The target was a NUDIX domain-containing protein from Bacilli.

Target sequence: MDSHLTQTNLKFEKEAGYPTPKVDVRALILDENDQILLVKDALAQTWALPGGFAEVGISPVENIVKEVHEETGLNVAVNNLIAVYDTNKSNPENSLAHYYKLIFYCKKLSGELTTSLETSSIAFFNLKELPELSTRRNTKKQIIECFKNRDQQTLIE

Starting minibinder sequence: MEERTKKLLTEVEYMLKFARKMFKEVKDPELRKEFREIIRFLEILEDFLKNNPNLSEEVYDFIDDLIEFFYQKIKRLLRRLEALQ

Here is the predicted structure of the unmutated complex.
């Protein structure tokens, strides 16, 4: 007989194939003054950590390194995983979309800031003077948490 | 106008402005067709939001998901366009 979990299962069954959360990868990159690298989205005209949805076929580290290069022109190495956020806990009112956000602490190896068709502006910001952030990506709270805990045990939400 | 409607409408209008610019600049017929289809849908959504300034939370959540869907679709088109160059 159907259980009380039927409603939850129906929500996930509306996705193509077996329902799993999507994976989003983001990078915290600091300059020598501990300012945070953000990218201005050409479509949304709001700022966010560099990153995006992970692609099938490559590792999470490969994904974030690729995304950072495409969006900013920088080549980075991943230092550690800072946090894993669950959108069902972070954004409970948006229950129709579920994904995990992996936030990596990344260090610049080389490259120069270069915009793209997706990225209209790139800049470092002081943590206390963050610009208008996308409400759909990482919240101000998440960015502050990641900054404070960048060298600490990974936060798992 | 309700604050949430203003936010969503602003997002749709930015996406429309961007998609229309790309439609003018892109030469590839398949990419042009896809941008045109996106523009049509976003124009319908824009009109809907303008004519329905107070919606239930459930409808707002659905529109949020639609905006995210089209945002991701445009990003995929941009990746394809960059690959052609």

All structures and effects on binding described here were computed, and none was tested experimentally.

The first trial introduced E11I+Y14L+D64Y+R79N. The binder's Glu11 and Asp64 had formed salt bridges with target Arg136, Tyr14 had rested against target Gln45, and Arg79 had paired with target Glu55, Glu67, Glu70 and Glu118. Following these changes, the complex was predicted to be far less stable. No reliable pose emerged, plausibly because so much charge pairing was removed at once.

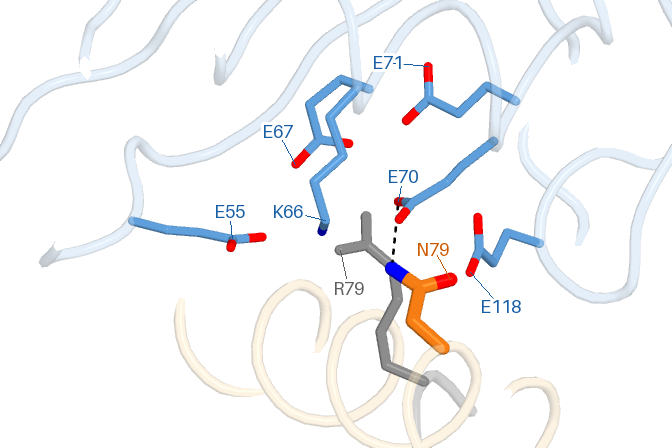
R79N near target Glu55, Glu67, Glu70 and Glu118, with the old side chain gray, the new one orange and target residues blue. In every panel, a dashed line is a polar contact in that particular model; the text counts only contacts that most of the models share.

The starting design remained the parent sequence for F18W+D64E. Phe18, on binder helix 1, had contacted target Ala42 and Leu43, while Asp64, on helix 3, had held target Arg136. The computed verdict was severe impairment. The binder could not be placed with confidence; both side chains kept their character but grew, so crowding was one possibility.

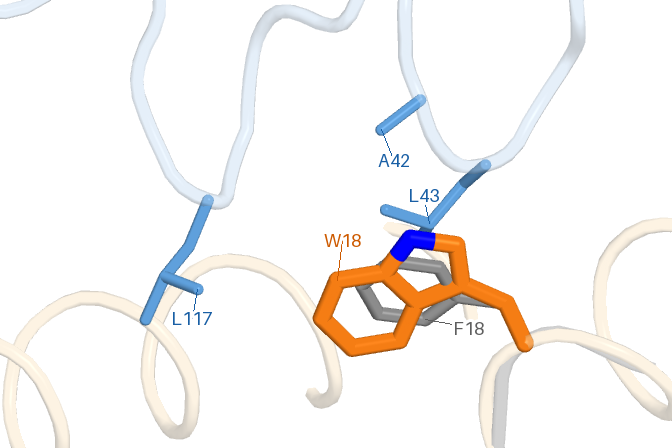
F18W laid onto the parent's pose, beside target Ala42, Leu43 and Leu117.

Next, E11S+L78F replaced the binder's Glu11, a partner of target Arg136, and Leu78, which had leaned on target Leu117 and Glu118. Predicted affinity stood far below that of the parent sequence. With no dependable pose, either the missing charge or the bulky ring could have been responsible.

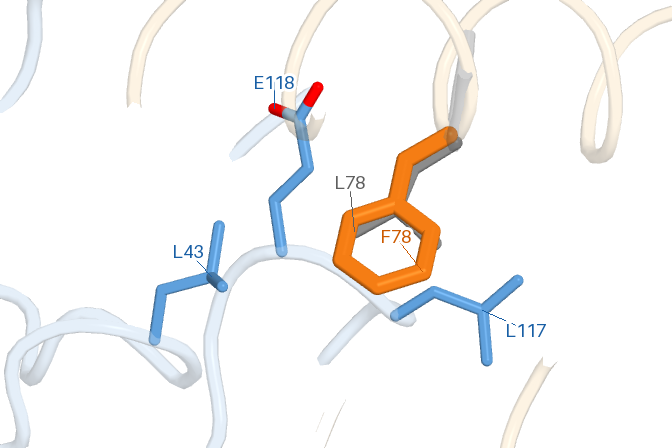
L78F beside target Leu43, Leu117 and Glu118.

E2S+Y14P+L78V+R79K changed a binder loop residue with no stable target contact, along with the partners of target Gln45, Leu117 and the glutamate cluster. Basically, it pushed modeled binding nowhere, and the parent sequence stayed. Pro14 only grazed target Leu43, but Val78 retained the leucine's contacts and Lys79 bridged to target Glu67, Glu70 and Glu118. Preserving a nonpolar side chain and a positive charge probably sufficed there.

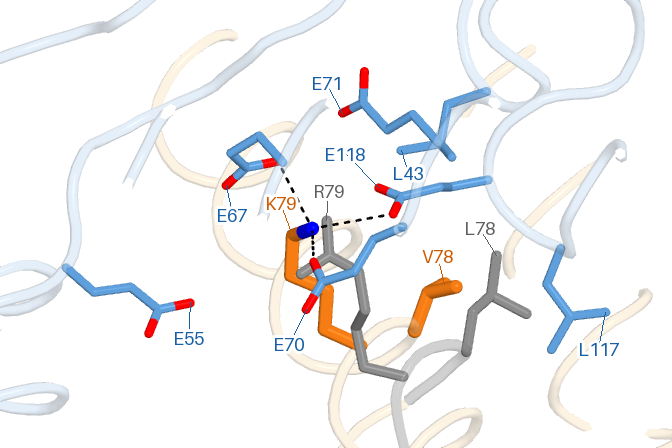
R79K and L78V with target Glu67, Glu70, Leu117 and Glu118.

In K7Q+Q72I, the binder's original Lys7 had hydrogen-bonded to target Thr135, and Gln72 had lain against target Phe53. Relative to the parent sequence, the pair strengthened the predicted association and was carried forward. Gln7 made no lasting contact, while Ile72 and now binder Tyr71 both met Phe53. A nonpolar side chain likely suited that aromatic ring better, though neither change was tried alone.

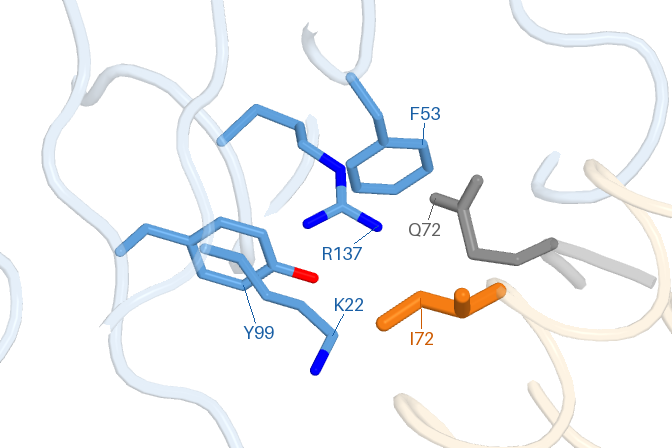
Q72I among target Lys22, Phe53, Tyr99 and Arg137.

F18N+F62Y altered the binder's Phe18, seated on target Ala42 and Leu43, and Phe62, which had brushed target Leu96. Following these changes, the modeled complex was less stable, and they were dropped. Asn18 hydrogen-bonded to the Leu43 backbone and Tyr62 to target Asn9, but the binder shifted, losing its Tyr71 contact with target Phe53 and its Glu68 bond to target Tyr99. The new bonds apparently did not repay those losses.

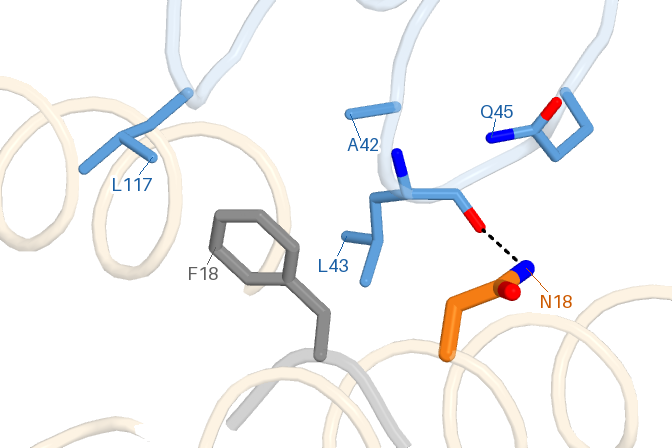
F18N beside target Ala42, Leu43 and Gln45.

Before M15Q+D65N, binder Met15 had skimmed target Leu43, and Asp65 had hydrogen-bonded to the backbone of target Leu96. The predicted verdict was essentially no change, so neither was kept. Gln15 stayed marginal, and Asn65 only brushed target Leu96 and Ala97, suggesting that the backbone bond contributed little.

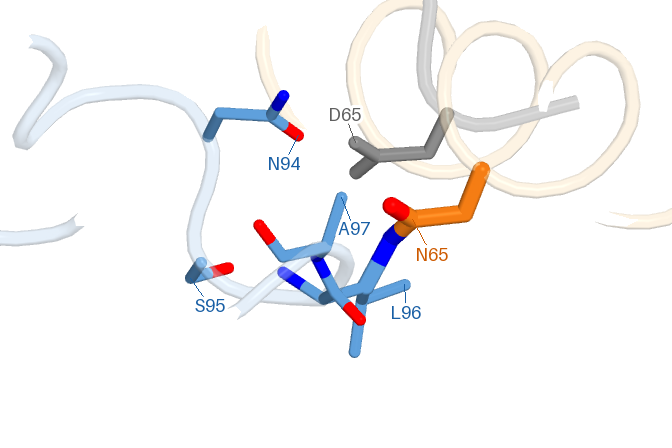
D65N beside target Asn94, Ser95, Leu96 and Ala97.

D64S+L78V exchanged the binder's Asp64, salt-bridged to target Arg136, and Leu78, then resting on target Glu118. Computed affinity stood above that of the parent sequence, and both changes were adopted. Ser64 kept a backbone hydrogen bond to Arg136 and replaced the salt bridge with another hydrogen bond, while binder Glu11 settled against the same arginine. Val78 reached both target Leu117 and Glu118. Since L78V had appeared in a neutral trial, the serine may have mattered more, but it was not isolated.

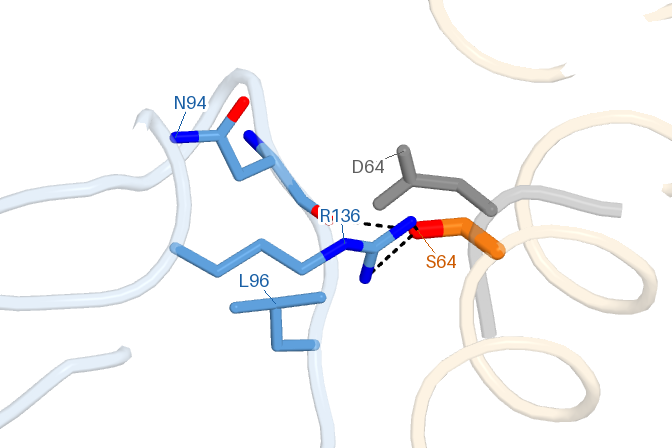
D64S with target Asn94, Leu96 and Arg136.

E11Q+V78R then replaced that binder glutamate on target Arg136 and that valine on target Leu117 and Glu118. It pushed predicted binding sharply downward and was discarded. The binder moved: Gln11 lay against target Ala44, Arg78 kept only Glu118, and binder Ile67 left Arg136. Losing the Glu11 salt bridge may have loosened the pose, and Arg78 formed none to compensate.

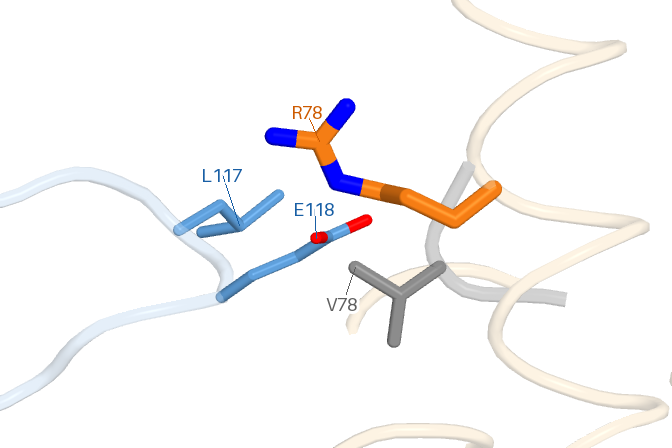
V78R beside target Leu117 and Glu118.

Y14D+R79K revisited the binder's Tyr14, against target Gln45, and Arg79, in the target's glutamate cluster. Relative to the parent sequence, it did not appreciably alter the modeled association and was not retained. Asp14 made only glancing contacts, while Lys79 paired with target Glu67, Glu70 and Glu118, again suggesting that either positive residue could serve.

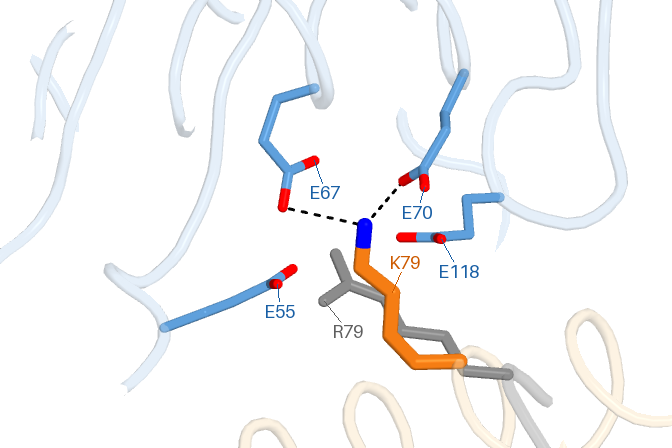
R79K among target Glu55, Glu67, Glu70 and Glu118.

The next trial combined Y14N+D47A+D61N+L81H. On the binder, Tyr14 had contacted target Gln45, Leu81 had met target Leu117, Asp61 had grazed target Ser95, and Asp47 had no consistent partner. Following these changes, the predicted complex was more stable, and the variant became the parent sequence. Asn14 stayed against Gln45 and added a hydrogen bond to the backbone of target Ala44. That bond was a plausible cause, though unproven, as His81 scarcely reached Leu117 and Ala47 and Asn61 lacked steady contacts.

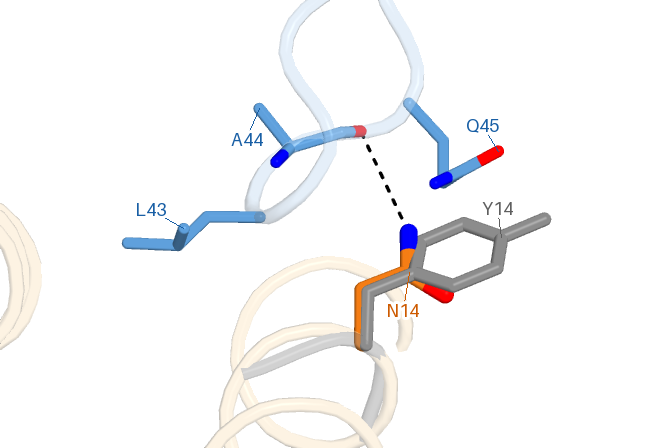
Y14N near target Leu43, Ala44 and Gln45, with the old binder laid onto the new pose.

F41V+L66F changed residues on binder helices 2 and 3 that had made no sustained contact with the target. The computed verdict was no real change, and the parent sequence stood. The replacements also stayed out of the interface, which probably explained the result.

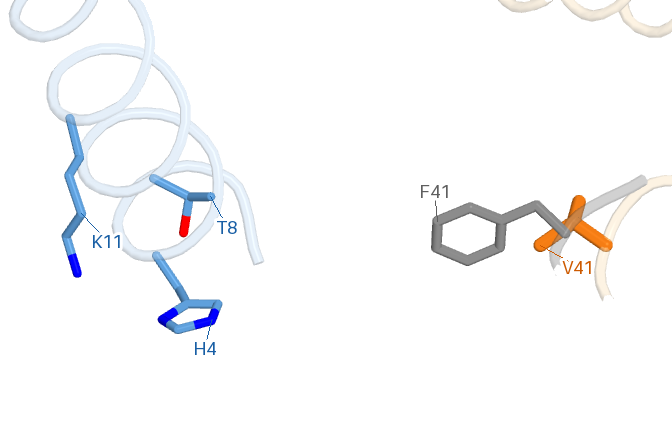
F41V with target His4, Thr8 and Lys11.

In M15L+F69E, binder Met15 had only skimmed target Leu43, and Phe69 had lacked a regular partner. Predicted affinity stood above that of the parent sequence, and the pair was carried forward. Leu15 nestled against Leu43, and Glu69 formed a salt bridge with target Lys22. Either gain, or both, may have outweighed the lost bridge between binder Lys75 and target Asp41.

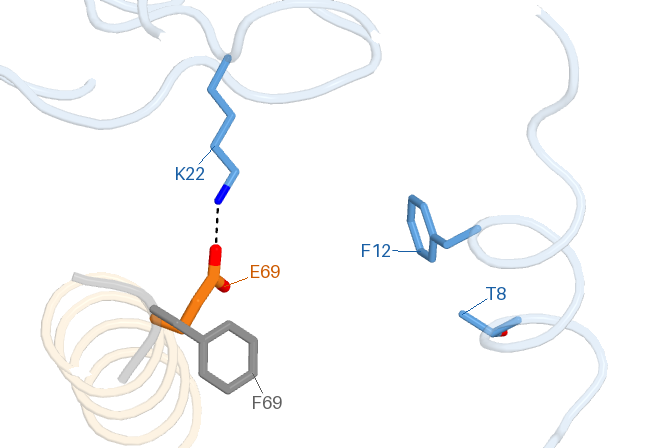
F69E with target Thr8, Phe12 and Lys22.

F18N+E57D+E69D+Y71W replaced binder Phe18 on target Ala42 and Leu43, Glu57 near target Asn94, Glu69 on target Lys22, and Tyr71, which had hydrogen-bonded to target Asp41 while lying against target Leu43 and Arg137. Basically, it pushed modeled binding steeply downward and was rejected. No trustworthy pose remained to explain why, although tryptophan lacks tyrosine's hydroxyl and F18N had featured in an earlier loss.

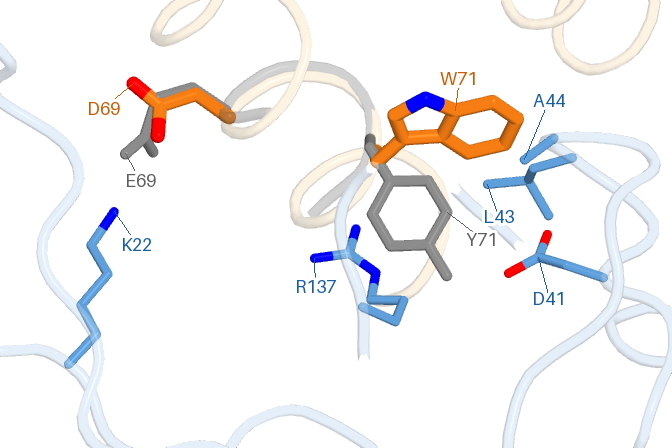
Y71W and E69D laid onto the parent's pose, near target Lys22, Asp41, Leu43 and Arg137.

N14W+L15W+D65H+Y71W replaced the binder's Asn14 and Asp65, bonded to the target backbone at Ala44 and Leu96, and its Leu15 and Tyr71, both against target Leu43. Relative to the parent sequence, it greatly weakened the predicted association and was set aside. The binder's placement was uncertain, perhaps because the tryptophans overfilled the space around Leu43.

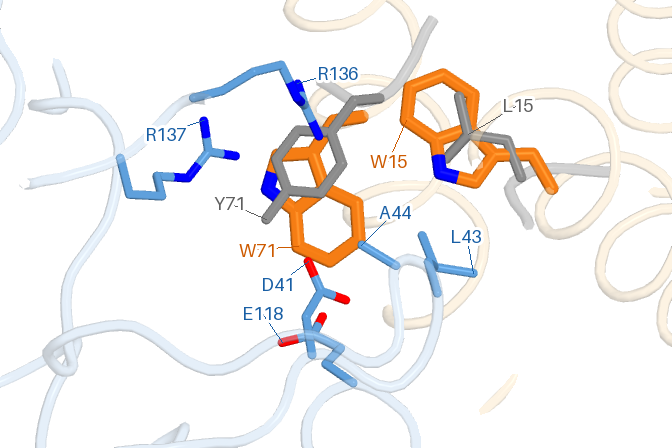
Y71W and L15W near target Asp41, Leu43, Ala44 and Arg137.

The best design carried K7Q+Y14N+M15L+D47A+D61N+D64S+F69E+Q72I+L78V+L81H. It had a confidently modeled interface and was predicted to bind far better than the start.

Final sequence: MEERTKQLLTEVENLLKFARKMFKEVKDPELRKEFREIIRFLEILEAFLKNNPNLSEEVYNFISDLIEEFYIKIKRLVRRHEALQ

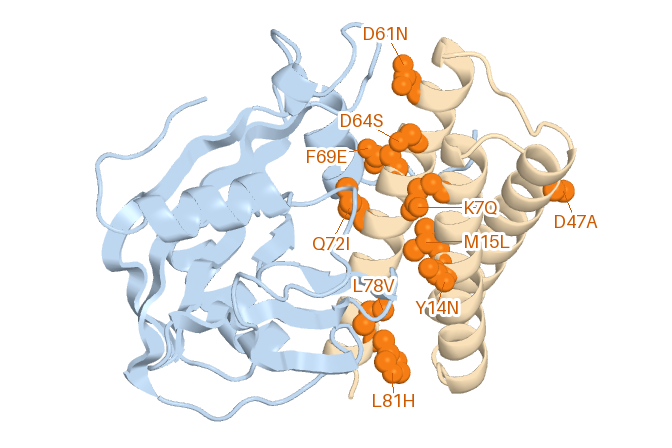
The final complex, with the target pale blue, the binder pale orange and side chains that differ from the start as orange spheres.

Overall, the predictions favored nonpolar packing flanked by matched charges, supplied by binder helices 1 and 3. The binder's Leu15, Phe18, Tyr71 and Ile74 surrounded target Leu43, with Tyr71 also bonding to target Asp41. Aliphatic Ile72 and Val78 suited target Phe53 and Leu117. Binder glutamates at 11, 68 and 69 matched target Arg136, Arg137 and Lys22, while Lys75 and either arginine or lysine at 79 faced the target's glutamates. Small polar residues, Asn14 and Ser64, supplied hydrogen bonds to target Ala44 and Arg136.

The predictions disfavored variants that neutralized binder position 11 or 79, replaced Phe18 or Tyr71, or put larger side chains at 64 or 78, although each of these changes was only ever tried alongside others.